# Minibinder interface with an Actinomycetes ThuA-like domain-containing protein

Target, a ThuA-like domain-containing protein from Actinomycetes: MTHNKNALVVVNGDDIHHDLLTASLVYQQLGIEAGLVTRRGMGMNRFVDARPETADADTYLLYTSGGLFPTAQQQALSDAVRAGKGLVGIHGANILGWEGDGLDPADRPMFELLGNGYLSHGPGHHEGRHTIEIVGEHPITEGIADFELFDEYYEFELADDDVQVLARRHRADGVEIPVMYAREAGAGRVVYLALGHDLRSWGEPPVRELVRRALLWTAGAL

Starting minibinder, 64 residues: MFDFDDEDDQLFLKLAVNQLRKYFPGISKEEAREEIKRLLNKDGYTEDTIIEAFLENYKEYLKR

Structure prediction before any mutation:
């Protein structure tokens, strides 16, 4: 099905733990499978220095892990999303800087736009089997059953209580950890998905479907 | 065409070097950089074909 909508997959980062270029191909393919015209872009300066494919996108998907992302570029992305562009942040897109006992002020625009910032892997080993519970009702999750997968454990700080949690996992001590949520930022639709470290997650059918639907929903086609 | 003065193409080079060194840990940063530059200057090679090759190497890496 073709939706006459554009998506842009943006990669950025500087760590060796994430195969950012490989991920860009995976997520571009998911956008194509969803029926979106889907392109890939490198770097975050594109939000300040408007390029045709960046300006034409109805939604952006960020697969990032650290890397250069100055406040002005974060603010430009925030302005675009709040004006109506969609945003899907995957996994490391929430990796922001912390200074002392709080968020680095330089990363405030991204923290508020995405709705969360990375804290830790939580207690114990940094990766393992997840039991994912789908929660509530949302077009993104309609008909998707609970599932299991292997991935990194992410724990993060929510910026506000304005999210609709779509999926969560349970720690052994009973604590519930969100793994996917939706929210609105101004006129834009925003989704964050904590899952997606590598092919052990990217290859899972329910994860692929959640990403396809997140792209559609944030583009206004779902 | 890849442009060594373009900021986005420089980011691609940096990321490609990092991924190449992950898959082939005996290669130096300088050797990896020269190999990626060499591929980008060859007819028939693009950023996309390099990324596709990384997917195949990544699948092999996961078997370890």
């Amino acid at each position: 099905m073709t939706h006459n909508k554009n998506a842009l997959v943006v990669v950025n980062g500087d760590d060796i733990h994430h195969d950012l270029l490989t991920a860009s191909l995976v997520y571009q393919q998911l956008g194509i499978e969803a029926g979106l015209v889907t392109r890939r872009g490198m770097g975050m300066n594109r939000f300040v220095d408007a390029r045709p494919e960046t300006a034409d996108a109805d939604t952006y998907l960020l697969y990032t892990s650290g890397g250069l992302f100055p406040t002005a570029q974060q603010q430009a992305l925030s302005d675009a999303v709040r004006a109506g562009k969609g945003l899907v942040g995957i996994h490391g897109a929430n990796i922001l800087g912390w200074e002392g006992d709080g968020l680095d002020p330089a990363d405030r625009p991204m923290f508020e736009l995405l709705g969360n910032g990375y804290l830790s892997h939580g207690p114990g080993h940094h990766e393992g089997r997840h039991t994912i519970e789908i929660v509530g009702e949302h077009p993104i999750t309609e008909g998707i059953a609970d599932f299991e997968l292997f991935d990194e454990y992410y724990e993060f700080e929510l910026a506000d209580d304005d999210v609709q949690v779509l999926a969560r996992r349970h720690r052994a001590d009973g604590v519930e950890i969100p793994v996917m949520y939706a929210r609105e930022a101004g006129a834009g639709r925003v989704v964050y998905l904590a899952l997606g470290h590598d092919l052990r997650s990217w290859g899972e059918p329910p994860v692929r479907e959640l990403v396809r639907r997140a792209l559609l929903w944030t583009a206004g086609a779902l | 065409m890849f442009d060594f003065d373009d900021e986005d193409d420089q980011l691609f080079l940096k990321l490609a070097v990092n991924q190449l060194r992950k898959y082939f840990p005996g290669i130096s940063k300088e050797e990896a950089r020269e190999e990626i530059k060499r591929l980008l200057n060859k007819d028939g090679y693009t950023e996309d074909t390099i990324i596709e090759a990384f997917l195949e190497n990544y699948k092999e890496y996961l078997k370890r």

The site on the target had a hydrophobic middle formed by Leu20, Leu21, Leu25 and Met42. Arg40, Arg46 and Arg51 supplied positive charge, while Asp14, Asp19 and Asp198 supplied negative charge. The starting binder covered this surface with helices 1 and 3.

All structures and outcomes here were computed, and none was measured in an experiment. Each variant was made from the best design up to that point, called the reference. Mutations always refer to the binder.

## The target-facing side of helix 1

The first variant was Asp8Tyr/Lys22Ala. Asp8 had lain against target Met42 and formed salt bridges with Arg46 and Arg51, while Lys22 had paired with target Asp19. For this variant, we'd expect weaker binding than for the starting design, which remained the reference. Tyr8 rested against the arginines, and Ala22 touched target Ile16. Neither could supply a complementary charge, which probably explained the decline, although their shares could not be separated.

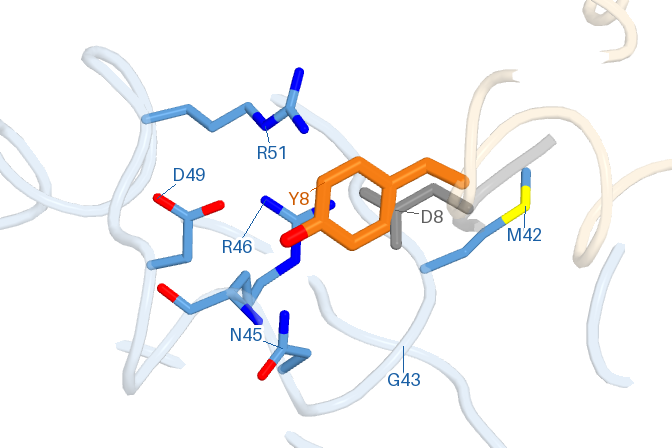
Asp8Tyr near target Met42, Arg46 and Arg51, with the old side chain in gray, the new one in orange and target residues in blue. These views use one predicted model apiece and draw its polar contacts as dashes; a bond that most other predictions lack is treated as absent in the text.

Asp8Ile/Gln19Asn changed the same aspartate along with Gln19, which had lain over target Asp19 and Leu21 and hydrogen-bonded to Thr22 and the Leu21 backbone. Predicted binding after these mutations was far weaker, and they were dropped. The variant could not be placed reliably on the target, so its contacts were unknown. Isoleucine lacks the charge to pair with arginine, and the shorter asparagine may have fallen short of the glutamine's partners.

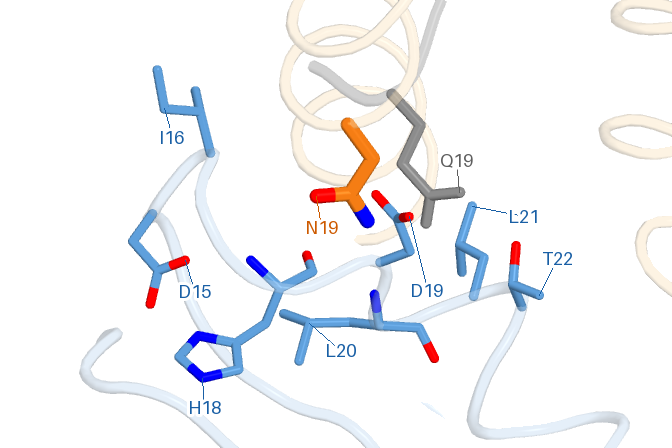
Gln19Asn near target Asp19, Leu20, Leu21 and Thr22, with the variant superimposed on the reference's pose.

In Glu7Asp/Leu15Met, the original Glu7 had only grazed target Asn45, and Leu15 had sat against target Leu20 and Leu21. In silico, the pair raised affinity, and it became the reference. Asp7 had no lasting partner, but Met15 kept the leucine contacts and also reached target Val11, Asn12 and Met42. Binder Asn18 and Gln19 gained hydrogen bonds to the target backbone, while binder Asp6 lost its salt bridge to target Arg51. The long, flexible methionine plausibly filled this hydrophobic patch better, though it was never tested alone.

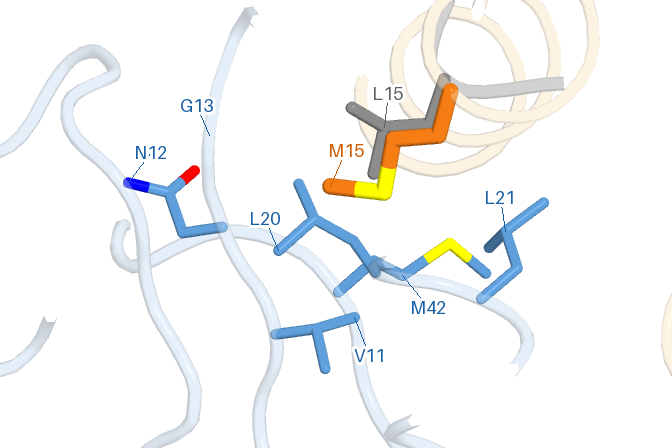
Leu15Met among target Val11, Asn12, Leu20, Leu21 and Met42.

Asn18Asp/Tyr23Phe altered two hydrogen-bonding residues. Asn18 had touched target Ile16 and bonded to the Asp15 backbone, and Tyr23 had bonded to target Asp19. In the model, this variant engaged the target less strongly than the reference did, and it was discarded. Asp18 hardly met target Asp15, Phe23 had no regular partner, and binder Lys14 lost its salt bridge to target Asp14. Repulsion between the new carboxylate and this acidic loop may have added to the cost of the missing hydrogen bonds.

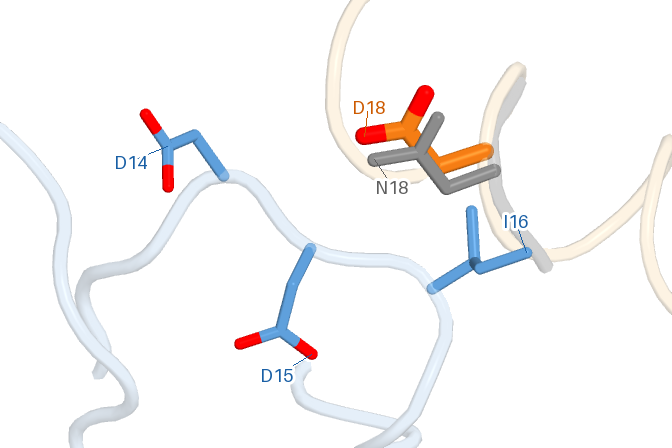
Asn18Asp beside target Asp14, Asp15 and Ile16.

## Around target Leu21, Met42 and the flanking charges

Asp8Asn/Ile51Val changed the aspartate paired with target Arg46 and Arg51, and an isoleucine resting on target Leu21 and Leu25. We'd expect this variant to bind more weakly than the reference, so it was not kept. Asn8 hydrogen-bonded to target Asn45 and the Met42 backbone but formed no salt bridges, and Val51 still touched the same leucines. The lost charge was a likely cause, although the smaller valine may also have contributed.

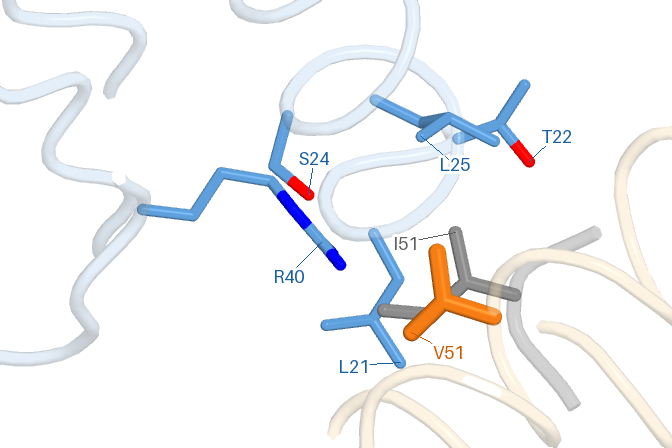
Ile51Val near target Leu21, Leu25 and Arg40.

Glu47Gln neutralized a helix 3 residue that had only brushed target Met42. Predicted binding after the mutation was about the same, and the reference was unchanged. Gln47 stayed just as peripheral, suggesting that charge mattered little where the side chain had no charged partner on the target.

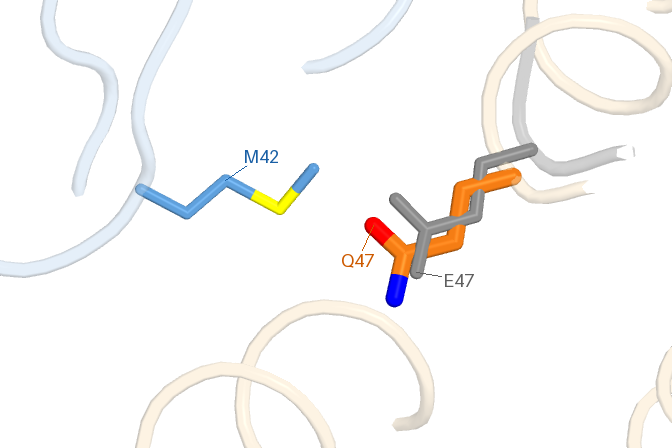
Glu47Gln beside target Met42.

Phe12Val replaced an aromatic ring that had spanned target Leu21 and Met42. In silico, it lowered affinity and was set aside. Val12 reached only Met42, and farther away binder Leu62 lost contact with target Leu199. Valine was probably too small to cover the hydrophobic middle of the site.

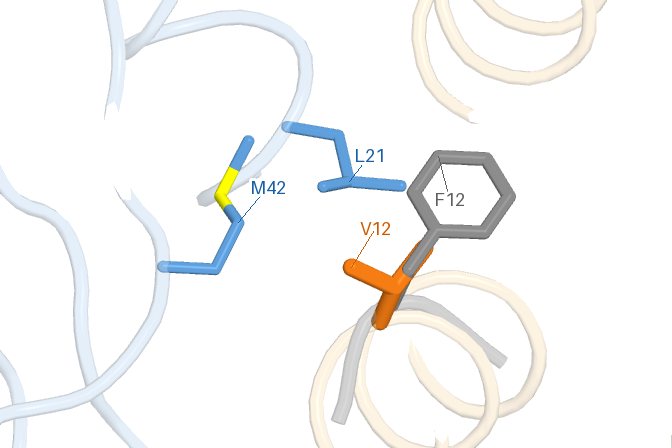
Phe12Val with target Leu21 and Met42.

Lys22Tyr exchanged the lysine that had formed a salt bridge with target Asp19. The modelled variant held the target less strongly than the reference did and was not adopted. Tyr22 lay against target Ile16 and His17 instead. Hydrogen bonds from binder Asn18 and Gln19 rearranged, and binder Asp8 lost its pairing with target Arg46. As a lone mutation, it suggested that aromatic contact was a poor substitute for a positive charge beside Asp19.

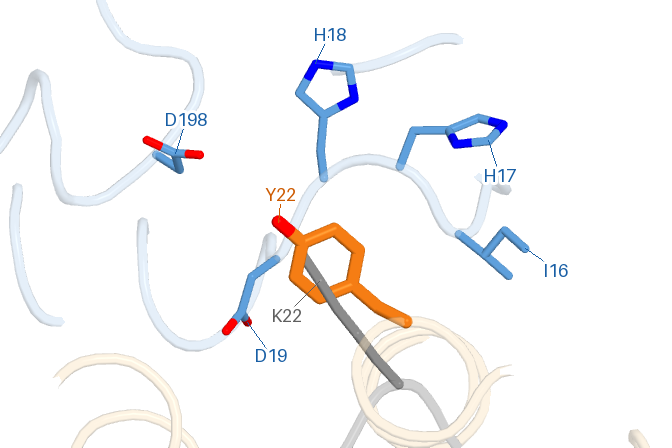
Lys22Tyr near target Ile16, His17 and Asp19.

Leu11Ala/Glu52Asp shortened two side chains, of which Leu11 had touched target Met42 and Glu52 target Leu25. For this variant, we'd expect binding on par with the reference, which stayed in place. Both new residues made only glancing contact, but binder Asp7 now met target Asn45, and binder Asp8 met target Met42 and Gly43. Either the original contacts contributed little or the new ones made up for them.

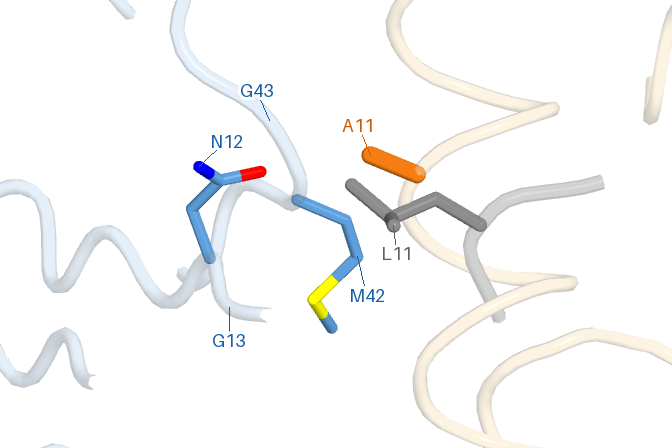
Leu11Ala near target Asn12, Met42 and Gly43.

Asp8Glu added a methylene group to the residue paired with target Arg46 and Arg51. Binding after this mutation was predicted to be stronger, and the variant became the reference. Glu8 kept the salt bridges, lay against target Met42 and Arg51, and hydrogen-bonded to the Met42 backbone. Binder Asp6 and Asp7 also paired with target Arg51, and Asp7 bonded to target Asn45. The extra reach apparently let the whole acidic stretch sit better, outweighing contacts lost by binder Met15 and Asn18.

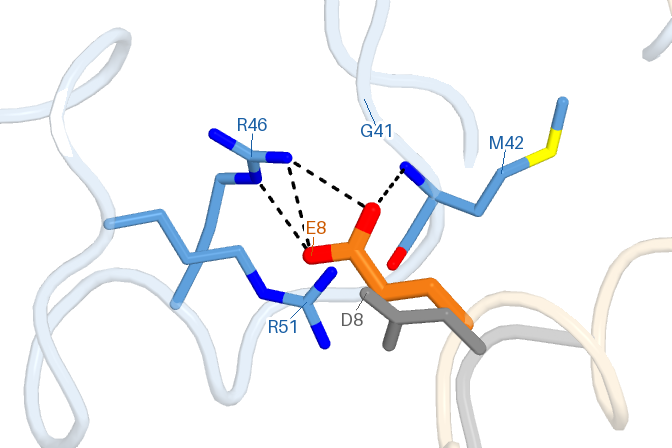
Asp8Glu with target Met42, Arg46 and Arg51.

Phe12Leu/Lys22Leu placed leucines at the positions covering target Leu21 and Met42 and pairing with target Asp19, respectively. In silico, the combination reduced affinity, and it was not carried forward. Leu12 kept the ring's partners, and Leu22 still touched Asp19 but could not form a salt bridge. Binder Gln19 also lost its hydrogen bonds to the target's Leu20 and Leu21 backbone. The missing charge fitted the other substitutions of Lys22, though reduced bulk at position 12 could also have mattered.

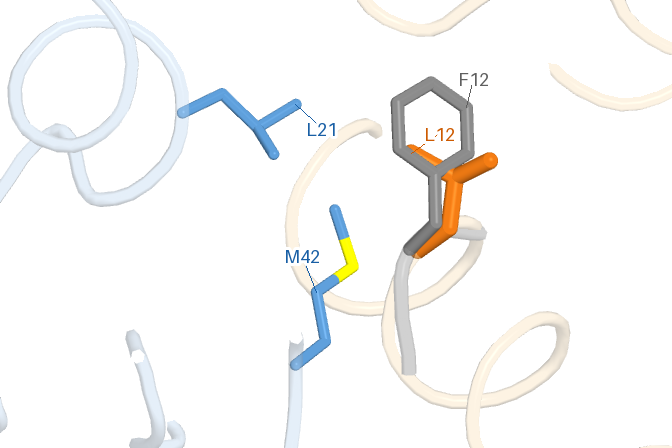
Phe12Leu with target Leu21 and Met42.

## Helix 3 and the edges of the site

Leu55Tyr enlarged a helix 3 residue that, in the current reference, had touched only target Thr22. The variant was predicted to engage the target more strongly and took over as the reference. Tyr55 extended across target Thr22, Leu25 and Val26. The ring's broader coverage of this largely nonpolar helix face probably accounted for the gain, which came even though binder Tyr23 lost its hydrogen bond to target Asp19.

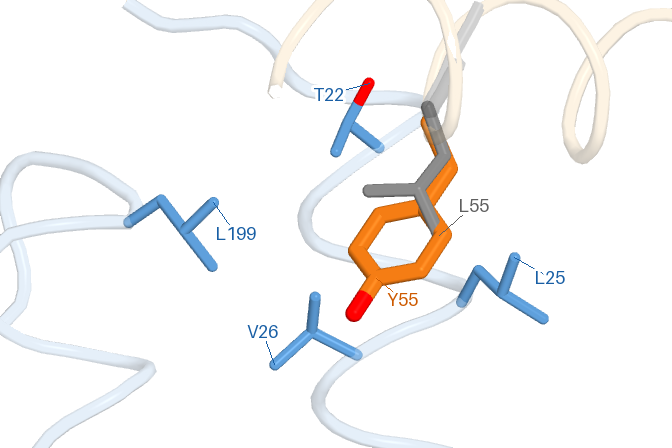
Leu55Tyr with target Thr22, Leu25, Val26 and Leu199.

Glu8Asp restored the original residue in place of the glutamate that had contacted target Met42, Arg46 and Arg51. We'd expect weaker binding for this variant than for the reference, so Glu8 stayed. Asp8 retained the salt bridges but lost Met42, and binder Asp6 and Asp7 gave up their bonds to target Arg51 and Asn45. This mirrored Asp8Glu and supported the idea that length mattered as well as charge.

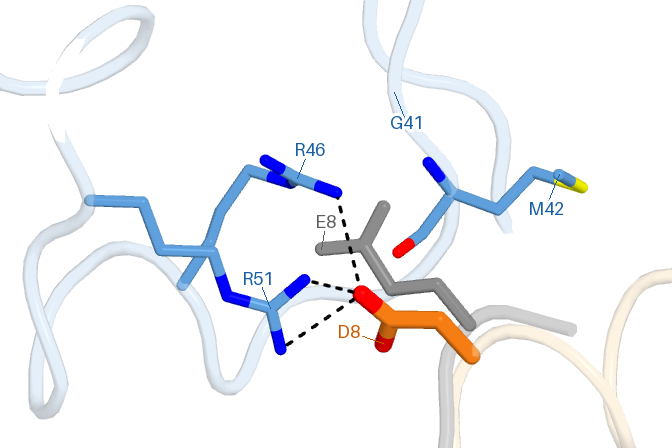
Glu8Asp with target Met42, Arg46 and Arg51.

Tyr23Phe, this time alone, removed the hydroxyl from a residue that by now only skimmed target Asp19 and Thr22. Computed binding was essentially the same, and the tyrosine was retained. Phe23 had no persistent contact with the target. The hydroxyl's hydrogen bond was already absent from this reference, so there was probably little to lose. The result therefore could not settle which half of Asn18Asp/Tyr23Phe had been costly.

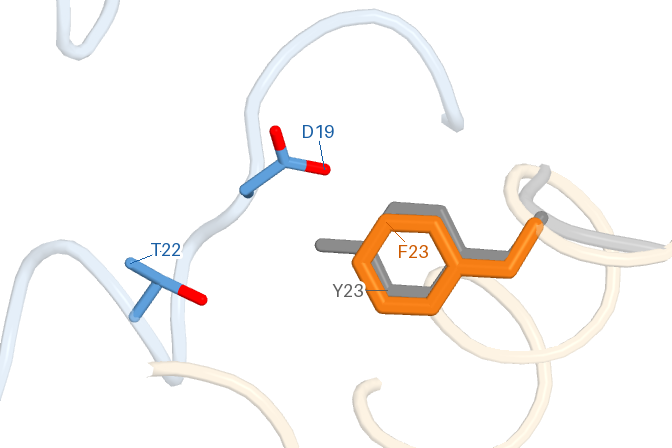
Tyr23Phe near target Asp19 and Thr22.

Leu11Tyr/Lys22Trp introduced aromatic residues where Leu11 had touched target Met42 and Lys22 had paired with target Asp19. In silico, affinity fell sharply, and the variant was discarded. Tyr11 contacted target Asn12, Met42 and Gly43 and hydrogen-bonded to Asn12 and the Gly13 backbone, while Trp22 lay on target Ile16. The Asp19 salt bridge was gone, as was binder Gln19's hydrogen bonding to target Thr22. Those losses probably contributed, but the contacts did not fully explain the size of the drop.

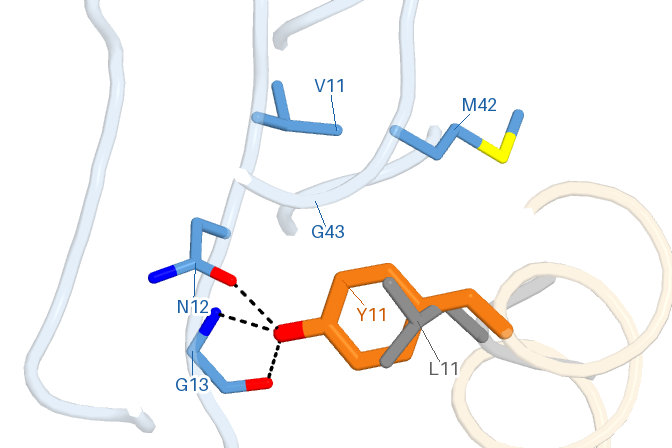
Leu11Tyr among target Asn12, Gly13, Met42 and Gly43.

Phe4Leu/Tyr58His combined a loop position without lasting target contact and a well-engaged one in helix 3. Tyr58 had touched target Asp19, Thr22, Asp198, Leu199 and Trp202 and bonded to the Leu199 backbone. In the model, the variant bound more strongly and became the reference. His58 kept all these contacts and added a hydrogen bond to Asp19. Binder Tyr23 bonded to target Asp19 again, and binder Tyr55 reached target Leu199. The compact, polar ring may have suited this partly acidic pocket, although an indirect effect of Leu4, still clear of the target, could not be excluded.

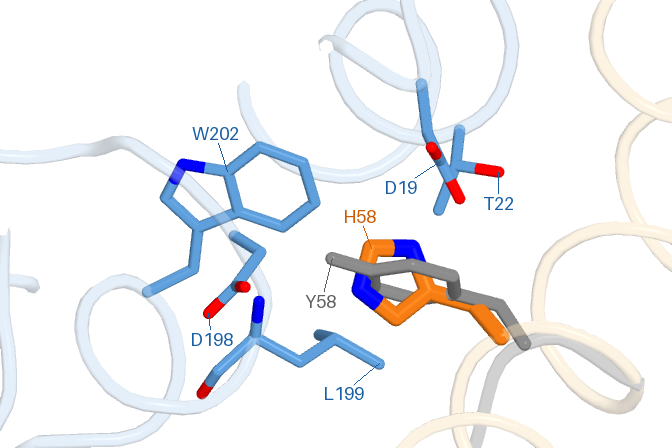
Tyr58His among target Asp19, Thr22, Asp198, Leu199 and Trp202.

Lys14Arg swapped one basic residue for another at the salt bridge with target Asp14. For this variant, we'd expect binding comparable to the reference's, and Lys14 was kept. Arg14 still touched Asp14 but no longer formed the salt bridge, which suggested that this pairing added little.

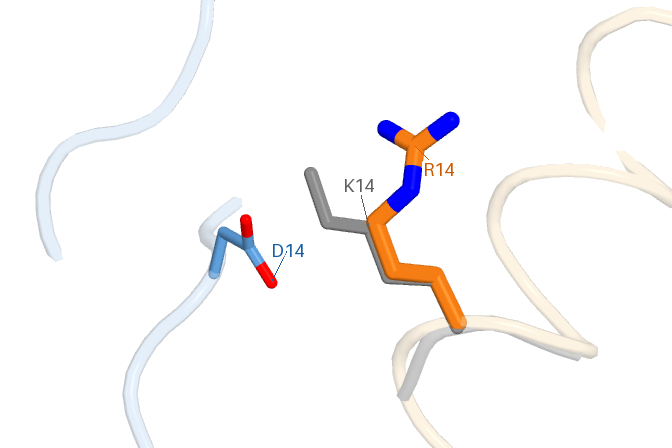
Lys14Arg beside target Asp14.

Asn18Phe/His58Arg replaced the asparagine resting on target Ile16 and the histidine seated among target Asp19, Thr22, Asp198, Leu199 and Trp202. Predicted binding after these mutations was weaker, and neither was kept. Phe18 lay against target Asp15 and Ile16. Arg58 formed salt bridges with target Asp19 and Asp198 and still touched Thr22, but left Leu199 and Trp202. Binder Tyr55 also lost target Leu199, and binder Leu62 lost target Arg200. The new charge pairs may not have repaid the lost ring contacts, though Phe18 could have been partly responsible.

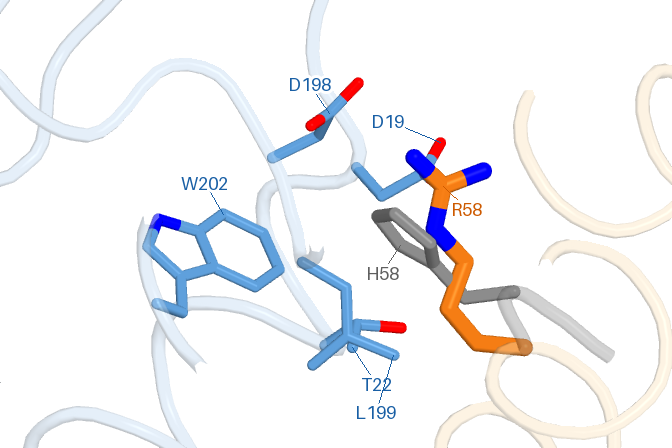
His58Arg near target Asp19, Thr22, Asp198, Leu199 and Trp202.

## The whole interface

The best design carried Phe4Leu/Glu7Asp/Asp8Glu/Leu15Met/Leu55Tyr/Tyr58His. It was predicted to bind far more strongly than the starting design, with a confidently modelled interface.

Final sequence: MFDLDDDEDQLFLKMAVNQLRKYFPGISKEEAREEIKRLLNKDGYTEDTIIEAFYENHKEYLKR

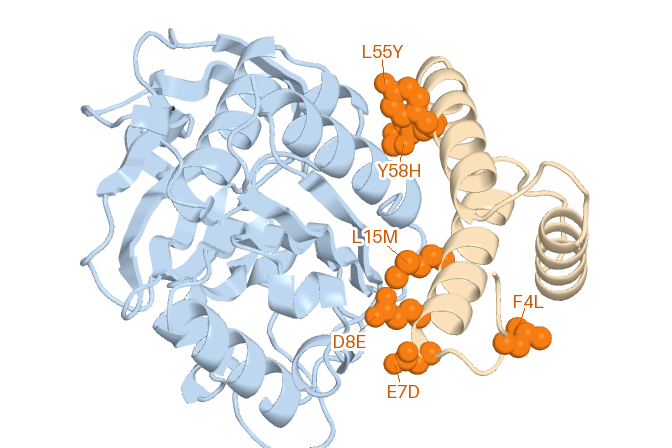
The final complex, with the target in pale blue, the binder in pale orange and side chains that differ from the start as orange spheres.

The predictions favored complementary charges on helix 1. Binder position 8 did best as glutamate, which reached target Met42 while pairing with Arg46 and Arg51, supported by binder Asp6 and Asp7. Position 22 did best as lysine, opposite target Asp19. Every variant with a neutral residue at either position fared worse, although most carried a second mutation.

Over the target's hydrophobic middle and the adjoining helix face, the predictions favored large side chains: binder Phe12, Tyr55 and probably Met15. They also favored keeping binder Gln19 for its hydrogen bonds to the target, and a ring at position 58, with histidine in the best design, against target Leu199 and Trp202. Binder positions 14 and 47 tolerated conservative changes, as did 23 while its hydrogen bond was absent, and 11 and 52 tolerated being shortened together.

The changes to avoid on this predicted evidence were shortening Glu8 or Phe12 and removing the charge at 8 or 22. Less certainly, the same went for shortening Gln19, placing an acid at 18 beside the target's acidic loop, and trading the ring at 58 for arginine.